Replacements in a nanobody designed against a protein-tyrosine-phosphatase

The target was a protein-tyrosine-phosphatase from Peronosporaceae: MSFMPHVNDLVSRGVRAVVNMCDEYAGPEKQYKRQHIQQLRLPTVDHAEPSLSALEAAVSFIRAQKQRGVRTYVHCKAGSGRSAAVALCWLVAHRGMTPQEAQTYLNEKRQVRPSLYLQPNVRAFCNKISGE

The starting nanobody, numbered sequentially rather than by an antibody scheme, was: QVQLVESGGGLVQAGGSLRLSCAASGFTFNVLLFYWYRQAPGKEREWVAAIGTLPDYTEYADSVKGRFTISRDNAKNTVYLQMNSLKPEDTAVYYCYVAYLRDYWGQGTQVTVSA

Here is the predicted structure of the unmutated complex.
Amino acid sequence: MSFMPHVNDLVSRGVRAVVNMCDEYAGPEKQYKRQHIQQLRLPTVDHAEPSLSALEAAVSFIRAQKQRGVRTYVHCKAGSGRSAAVALCWLVAHRGMTPQEAQTYLNEKRQVRPSLYLQPNVRAFCNKISGE
Amino acid sequence: QVQLVESGGGLVQAGGSLRLSCAASGFTFNVLLFYWYRQAPGKEREWVAAIGTLPDYTEYADSVKGRFTISRDNAKNTVYLQMNSLKPEDTAVYYCYVAYLRDYWGQGTQVTVSA
């Protein structure tokens, strides 16, 4: 989960699914179609947190692709905000981490915003997991 | 409780058609994507088709492209799989699938295609 990808890099990594969090960039849709890469667009304004519905859609999509054996790439522009919020929600939902553990894990792996777990929609998502 | 209930399976001759339905209920979250899977005797469960919230998002396994059509009625919260030009190798139990916090599977419906 990261910044804007190059299609050739995705293909070489065996990626066949993409979650694009950018409002500002539609992705190379024709190249994706030629390479049989499925793109889910969840436009979020740069520097804004993703909506709860976008977090849910992203996590649902990633889980469904994993069930198919399909590798998914999640990106925004810089990889530190919007896509990192999705990554945090994924870690909580599917790796059994607390939000704080997921935040620490992400900070150790790459440059991400330090307080993703405190974003209102991230908190709402994580609270739903506790009720599930 | 979350429930996915498949129906419409049965016995059909090769070249025939069937329409499967998946009725979804009990979800407390926005279901973005529905999937059809199938499992033939002695084989692993395999993905067949996917449909998103908007009808223009559909995806099919290569083995069924051009023969199967997935569709969705959001008002009834129901997903359909129209299966045409059926072949014996389409014989399987067909499952409806949704993912979110966990995997949600229906009980399956048997499709048998005879020569």
């Amino acid at each position: 989960m990261s910044f804007m990808p190059h299609v050739n890099d995705l293909v070489s990594r065996g990626v066949r699914a993409v979650v694009n969090m950018c409002d500002e960039y539609a992705g190379p849709e024709k190249q994706y179609k030629r390479q049989h890469i499925q793109q889910l667009r969840l436009p979020t304004v740069d520097h804004a947190e993703p909506s709860l519905s976008a977090l849910e859609a992203a996590v649902s999509f990633i889980r469904a692709q994993k069930q198919r054996g399909v590798r998914t790439y999640v990106h925004c522009k810089a990889g530190s905000g919007r896509s990192a919020a999705v990554a945090l929600c994924w870690l909580v939902a599917h790796r059994g981490m607390t939000p704080q553990e997921a935040q620490t894990y992400l900070n150790e792996k790459r440059q991400v915003r330090p307080s993703l777990y405190l974003q209102p929609n991230v908190r709402a998502f994580c609270n739903k997991i506790s009720g599930e | 409780q979350v429930q996915l209930v498949e129906s419409g399976g049965g016995l059909v001759q090769a070249g025939g058609s069937l329409r499967l339905s998946c009725a979804a209920s009990g979800f407390t979250f926005n279901v973005l994507l529905f999937y059809w899977y199938r499992q033939a005797p002695g084989k692993e469960r395999e993905w067949v088709a996917a449909i998103g919230t908007l009808p223009d998002y559909t995806e099919y396994a290569d083995s069924v492209k051009g023969r199967f059509t997935i569709s969705r009625d959001n008002a009834k919260n129901t997903v359909y799989l129209q299966m045409n030009s059926l072949k014996p190798e389409d014989t399987a139990v067909y499952y409806c699938y949704v993912a979110y916090l966990r995997d949600y599977w229906g009980q399956g419906t048997q499709v048998t295609v005879s020569a």

All structures and binding effects described here were predicted, and none was measured.

Replacing T with E at position 28 of the binder was predicted to weaken binding. This CDR1 threonine had hydrogen-bonded to target E132, whereas glutamate found no lasting partner, perhaps because the like charges repelled. The starting design remained the parent sequence, the best so far.

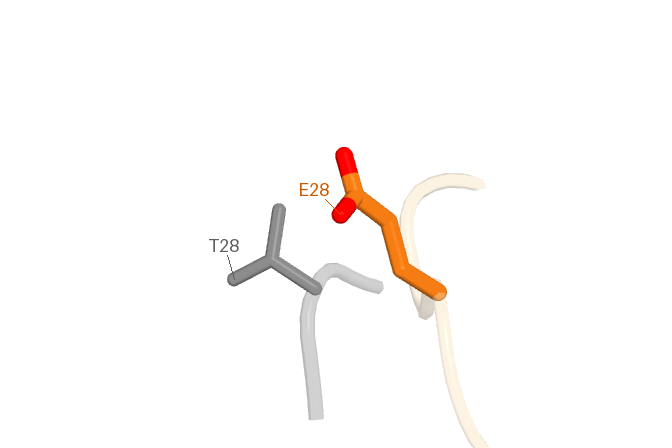
T to E at position 28, with the old binder laid onto the new pose, the old side chain gray and the new orange; target residues, blue in other close-ups, are too distant to appear. The close-ups each come from a single predicted structure, whose polar contacts are dashed; the text counts only contacts that most of the models share.

For Y to M at position 35, the predicted outcome was a gain of affinity. In CDR1, methionine kept tyrosine's contact with target A64 and also reached R68, suggesting that a flexible chain fitted this helix better than a rigid ring. Elsewhere, binder L33 gained contact with target A64, while binder T28 lost its hydrogen bond. This mutant became the parent sequence.

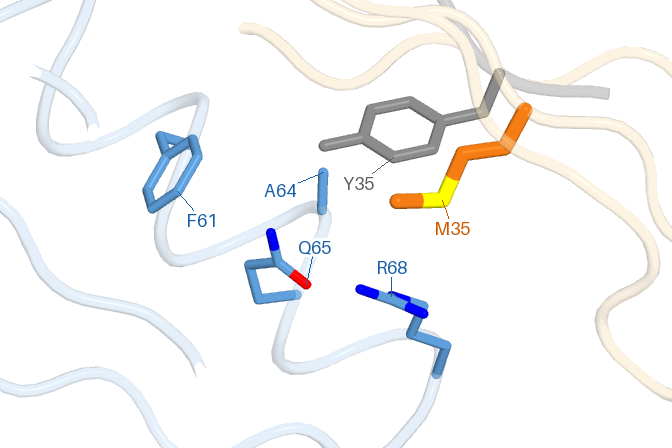
Y to M at position 35, with target F61, A64, Q65 and R68.

When Y to S at position 100 and D to T at position 103 were introduced into the parent sequence, predicted binding was greatly weakened. In CDR3, Y100 had hydrogen-bonded to target E56 and K128, and D103 had formed a salt bridge with target R63. Short, neutral side chains probably could not maintain these links, though the mutant could not be placed reliably. Neither replacement was kept.

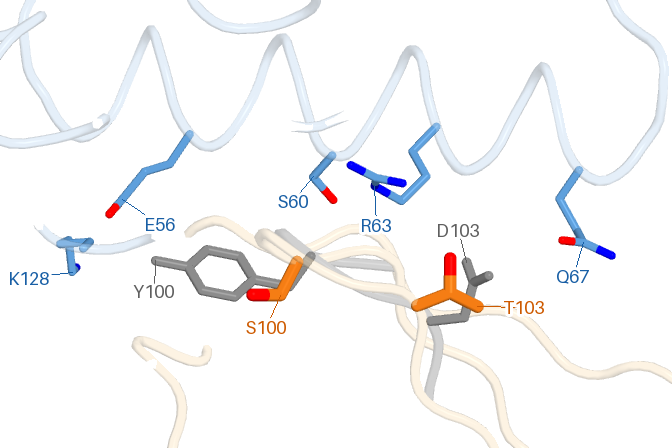
Y to S at position 100 and D to T at position 103, with target E56, R63 and K128.

With Y to D at position 57 and L to F at position 101, predicted binding improved over the parent sequence. The CDR2 aspartate preserved a hydrogen bond to target Q38 and added another through its backbone. The CDR3 phenylalanine retained leucine's contacts with target F125 and I129 and extended to E56 and K128. Either could have supplied the gain, and both were carried forward.

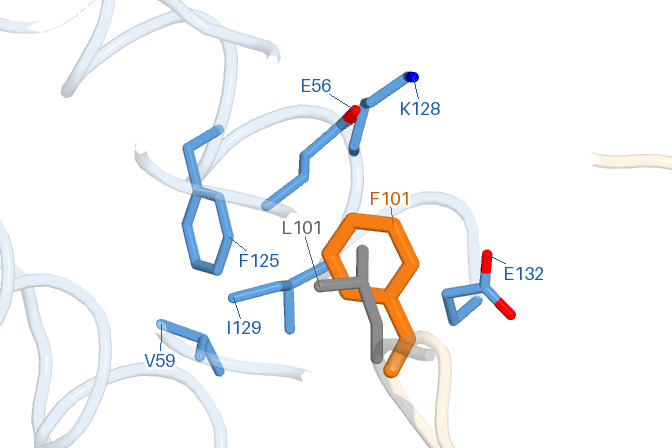
L to F at position 101, with target E56, F125, K128 and I129.

The mutant with Y to N at position 97 was expected to engage the target far more weakly. The CDR3 tyrosine had rested against target A64 and Q67, a surface that a small amide presumably could not cover. No dependable binding geometry emerged, and the tyrosine stayed.

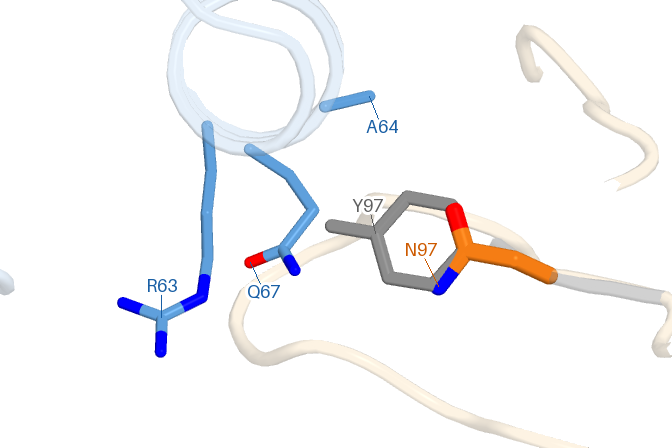
Y to N at position 97, laid onto the parent's pose, with target R63, A64 and Q67.

Changing M to Y at position 35 and F to L at position 101 was predicted to weaken binding sharply. These reversions removed the side chains that had reached target R68, E56 and K128, and the binder's placement became uncertain. Only D57 still differed from the start, so it appeared insufficient alone. The parent sequence stood.

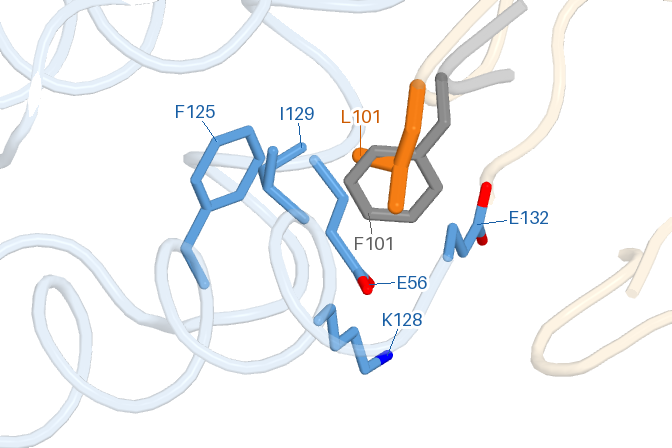
F to L at position 101, with target E56, F125, K128 and I129.

For G to L at position 52 and F to V at position 101, the predicted outcome was a large gain of affinity. The CDR2 glycine had only grazed target Q38, whereas leucine lay against Q38, L40 and F61, plausibly filling a largely hydrophobic space between strand and helix. Valine gave up target E56, F125 and K128, kept I129, met A93 and E132, and hydrogen-bonded through its backbone to R63. CDR1 also gained contacts with target S53, E56 and K128. The credit could not be divided, and both replacements entered the parent sequence.

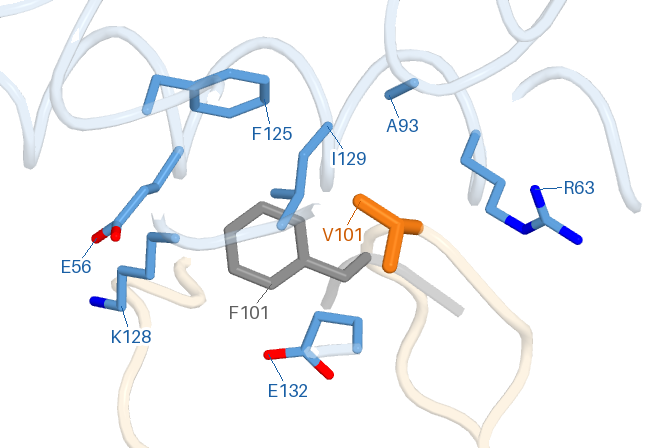
F to V at position 101, with target R63, A93, F125, I129 and E132.

When L to R at position 52 and D to N at position 103 were introduced, modelled binding was much weaker. The binder adopted a different pose, with arginine against target R68 instead of Q38, L40 and F61, and asparagine unable to form the salt bridge to target R63. Both the cost of burying a charge and the lost ion pair may have contributed. The mutant was dropped.

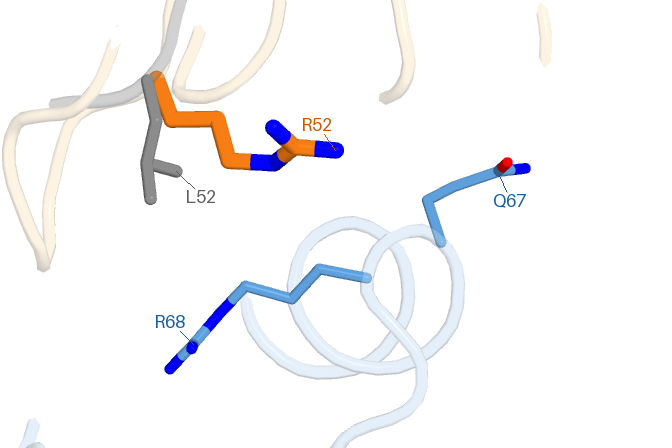
L to R at position 52, with the old binder laid onto the new pose beside target Q67 and R68.

With F to S at position 29 and L to Y at position 54, predicted binding deteriorated steeply against the parent sequence. In CDR1, serine scarcely reached target E56, where phenylalanine had packed. In CDR2, tyrosine touched target L40, but leucine's main-chain hydrogen bond to target R41 was gone. The binder shifted, possibly because both loops had loosened, and neither replacement was retained.

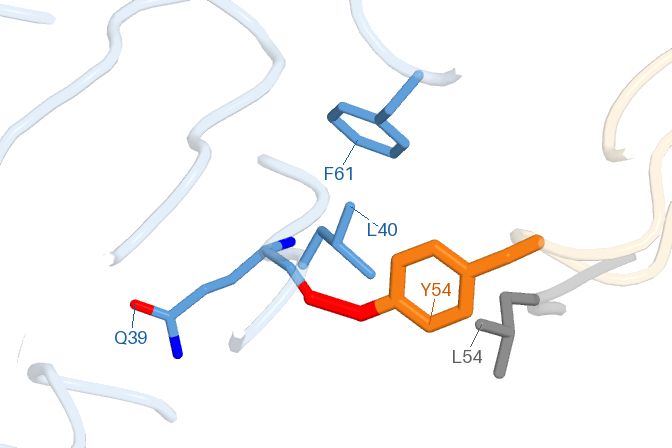
L to Y at position 54, with the old binder laid onto the new pose beside target Q39, L40 and F61.

In the mutant with N to V at position 30 and Y to I at position 97, computed engagement faded markedly. Binder N30 had tied CDR1 to target S53, E56 and A57 through side-chain and backbone hydrogen bonds. Valine's side chain offered no such bonding, and isoleucine lacked the ring that had covered target A64 and Q67. Without a trustworthy pose the cause remained open, and the mutant was set aside.

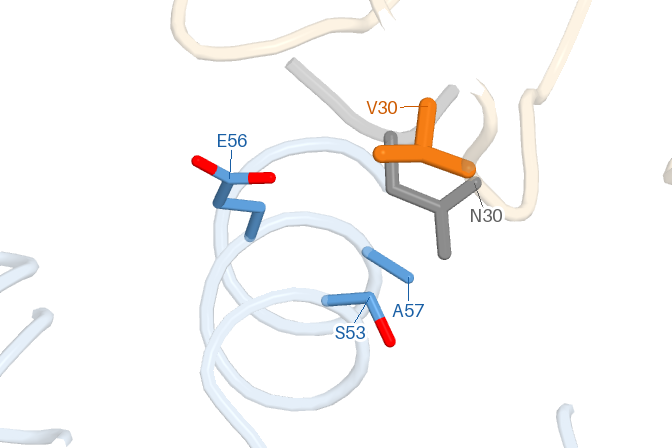
N to V at position 30, laid onto the parent's pose, with target S53, E56 and A57.

Replacing Y with N at position 100 was predicted to weaken binding greatly. The tyrosine had nestled among target E56, V59, S60, F125 and I129, while asparagine made only a backbone hydrogen bond to target R63 in a shifted pose. This partly hydrophobic site apparently needed the ring's broad surface, and Y100 was kept.

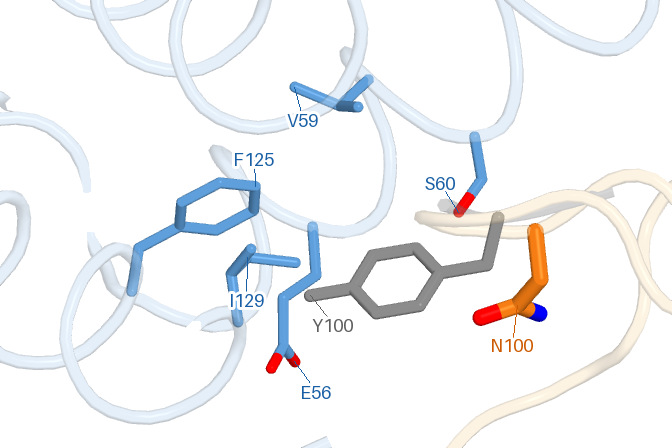
Y to N at position 100, with target E56, V59, S60, F125 and I129.

For E to L at position 59, the predicted outcome was a large loss of affinity. The CDR2 glutamate had merely brushed target H36 and Q38, and leucine made no persistent contact, yet the binder moved and CDR1 lost links to target S53, E56 and K128. The local contacts did not explain so large an effect. The parent sequence was unchanged.

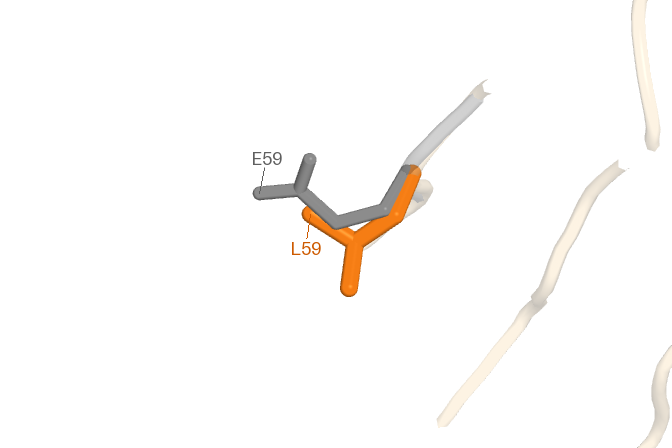
E to L at position 59, with the old binder laid onto the new pose and no target residue near enough to draw.

When D to H at position 57 and T to Y at position 58 were introduced into CDR2, predicted binding was severely weakened. Aspartate's salt bridge to target K33 disappeared, and histidine only skimmed target R68 as the binder shifted. Tyrosine lost even threonine's marginal contacts with target K33 and Q38. The missing negative charge was a plausible cause, though not tested alone, and the mutant was discarded.

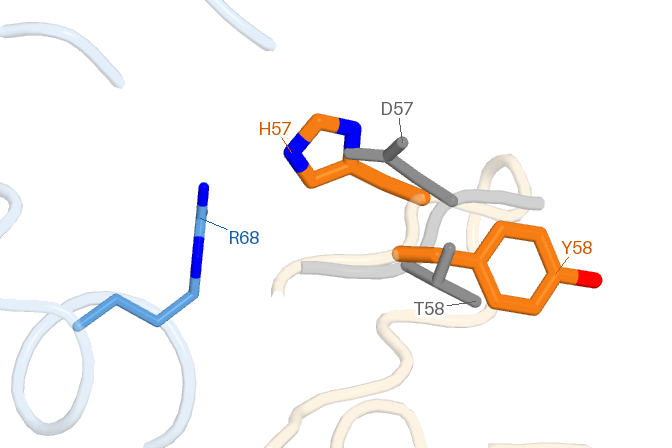
D to H at position 57 and T to Y at position 58, with the old binder laid onto the new pose beside target R68.

With E to M at position 59 and Y to W at position 97, modelled binding fell far below that of the parent sequence. Methionine lost glutamate's faint contacts, and tryptophan kept target Q67 but not A64 in a displaced pose. The larger ring may have fitted poorly, although replacing binder E59 alone had already been costly. Neither replacement was adopted.

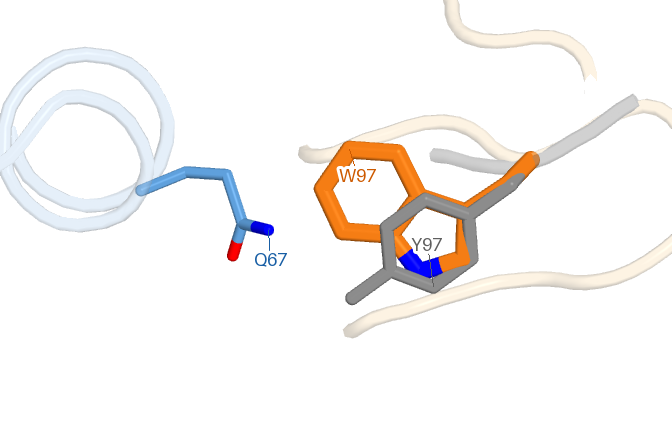
Y to W at position 97, with the old binder laid onto the new pose beside target Q67.

The mutant with F to H at position 29 and E to S at position 59 was expected to engage the target much less strongly. Histidine still lay against target E56, and serine, like glutamate, hardly met the target. Nevertheless, the pose shifted and CDR1 lost hydrogen bonds to target S53 and K128, for reasons the local contacts left unclear. The parent sequence was retained.

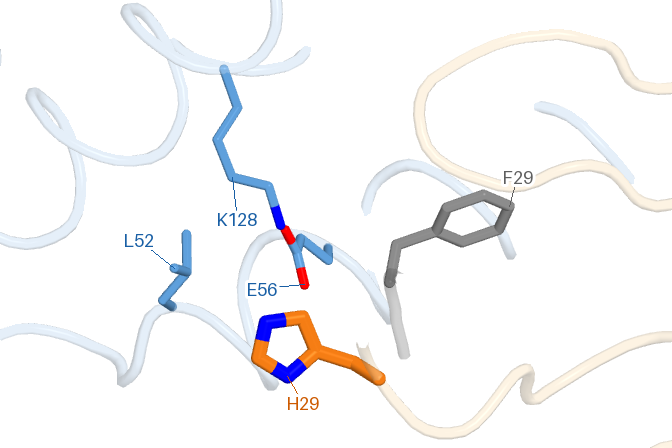
F to H at position 29, with the target's L52, E56 and K128.

The best design combined Y to M at position 35, G to L at position 52, Y to D at position 57 and L to V at position 101. It had a confidently modelled interface and was predicted to bind far better than the start. Its sequence was: QVQLVESGGGLVQAGGSLRLSCAASGFTFNVLLFMWYRQAPGKEREWVAAILTLPDDTEYADSVKGRFTISRDNAKNTVYLQMNSLKPEDTAVYYCYVAYVRDYWGQGTQVTVSA

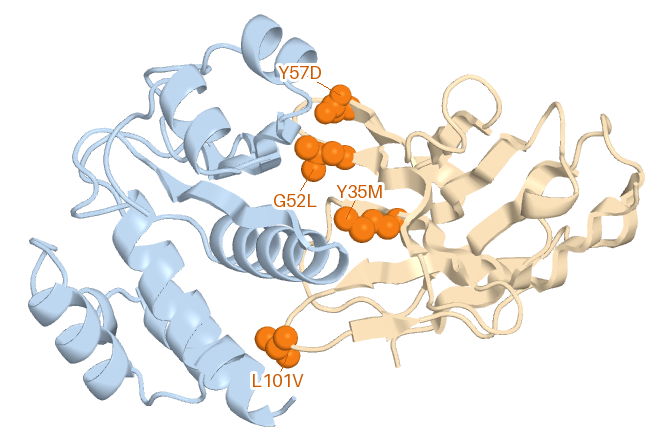
The final complex, with the target pale blue, the binder pale orange and side chains that differ from the start as orange spheres.

The predictions favored a binder with nonpolar side chains along the target's helices and neighboring strand: methionine at position 35 against target A64, Q65 and R68, and leucine at 52 against target L40 and F61, the latter together with valine at 101 near target A93 and I129. They also favored tyrosines at binder positions 97 and 100. Around this core, the preferred design had polar anchors, with binder N30 bonding to the backbone of target S53, and binder D57 and D103 pairing with target K33 and R63, although these were only varied alongside other positions.

The predictions disfavored small polar residues at binder positions 97 and 100, and combinations that put a charge at 52 or removed the acids at 57 or 103. Every mutant lacking binder E59 was also predicted to bind far worse, so even that lightly contacting glutamate was best left in place.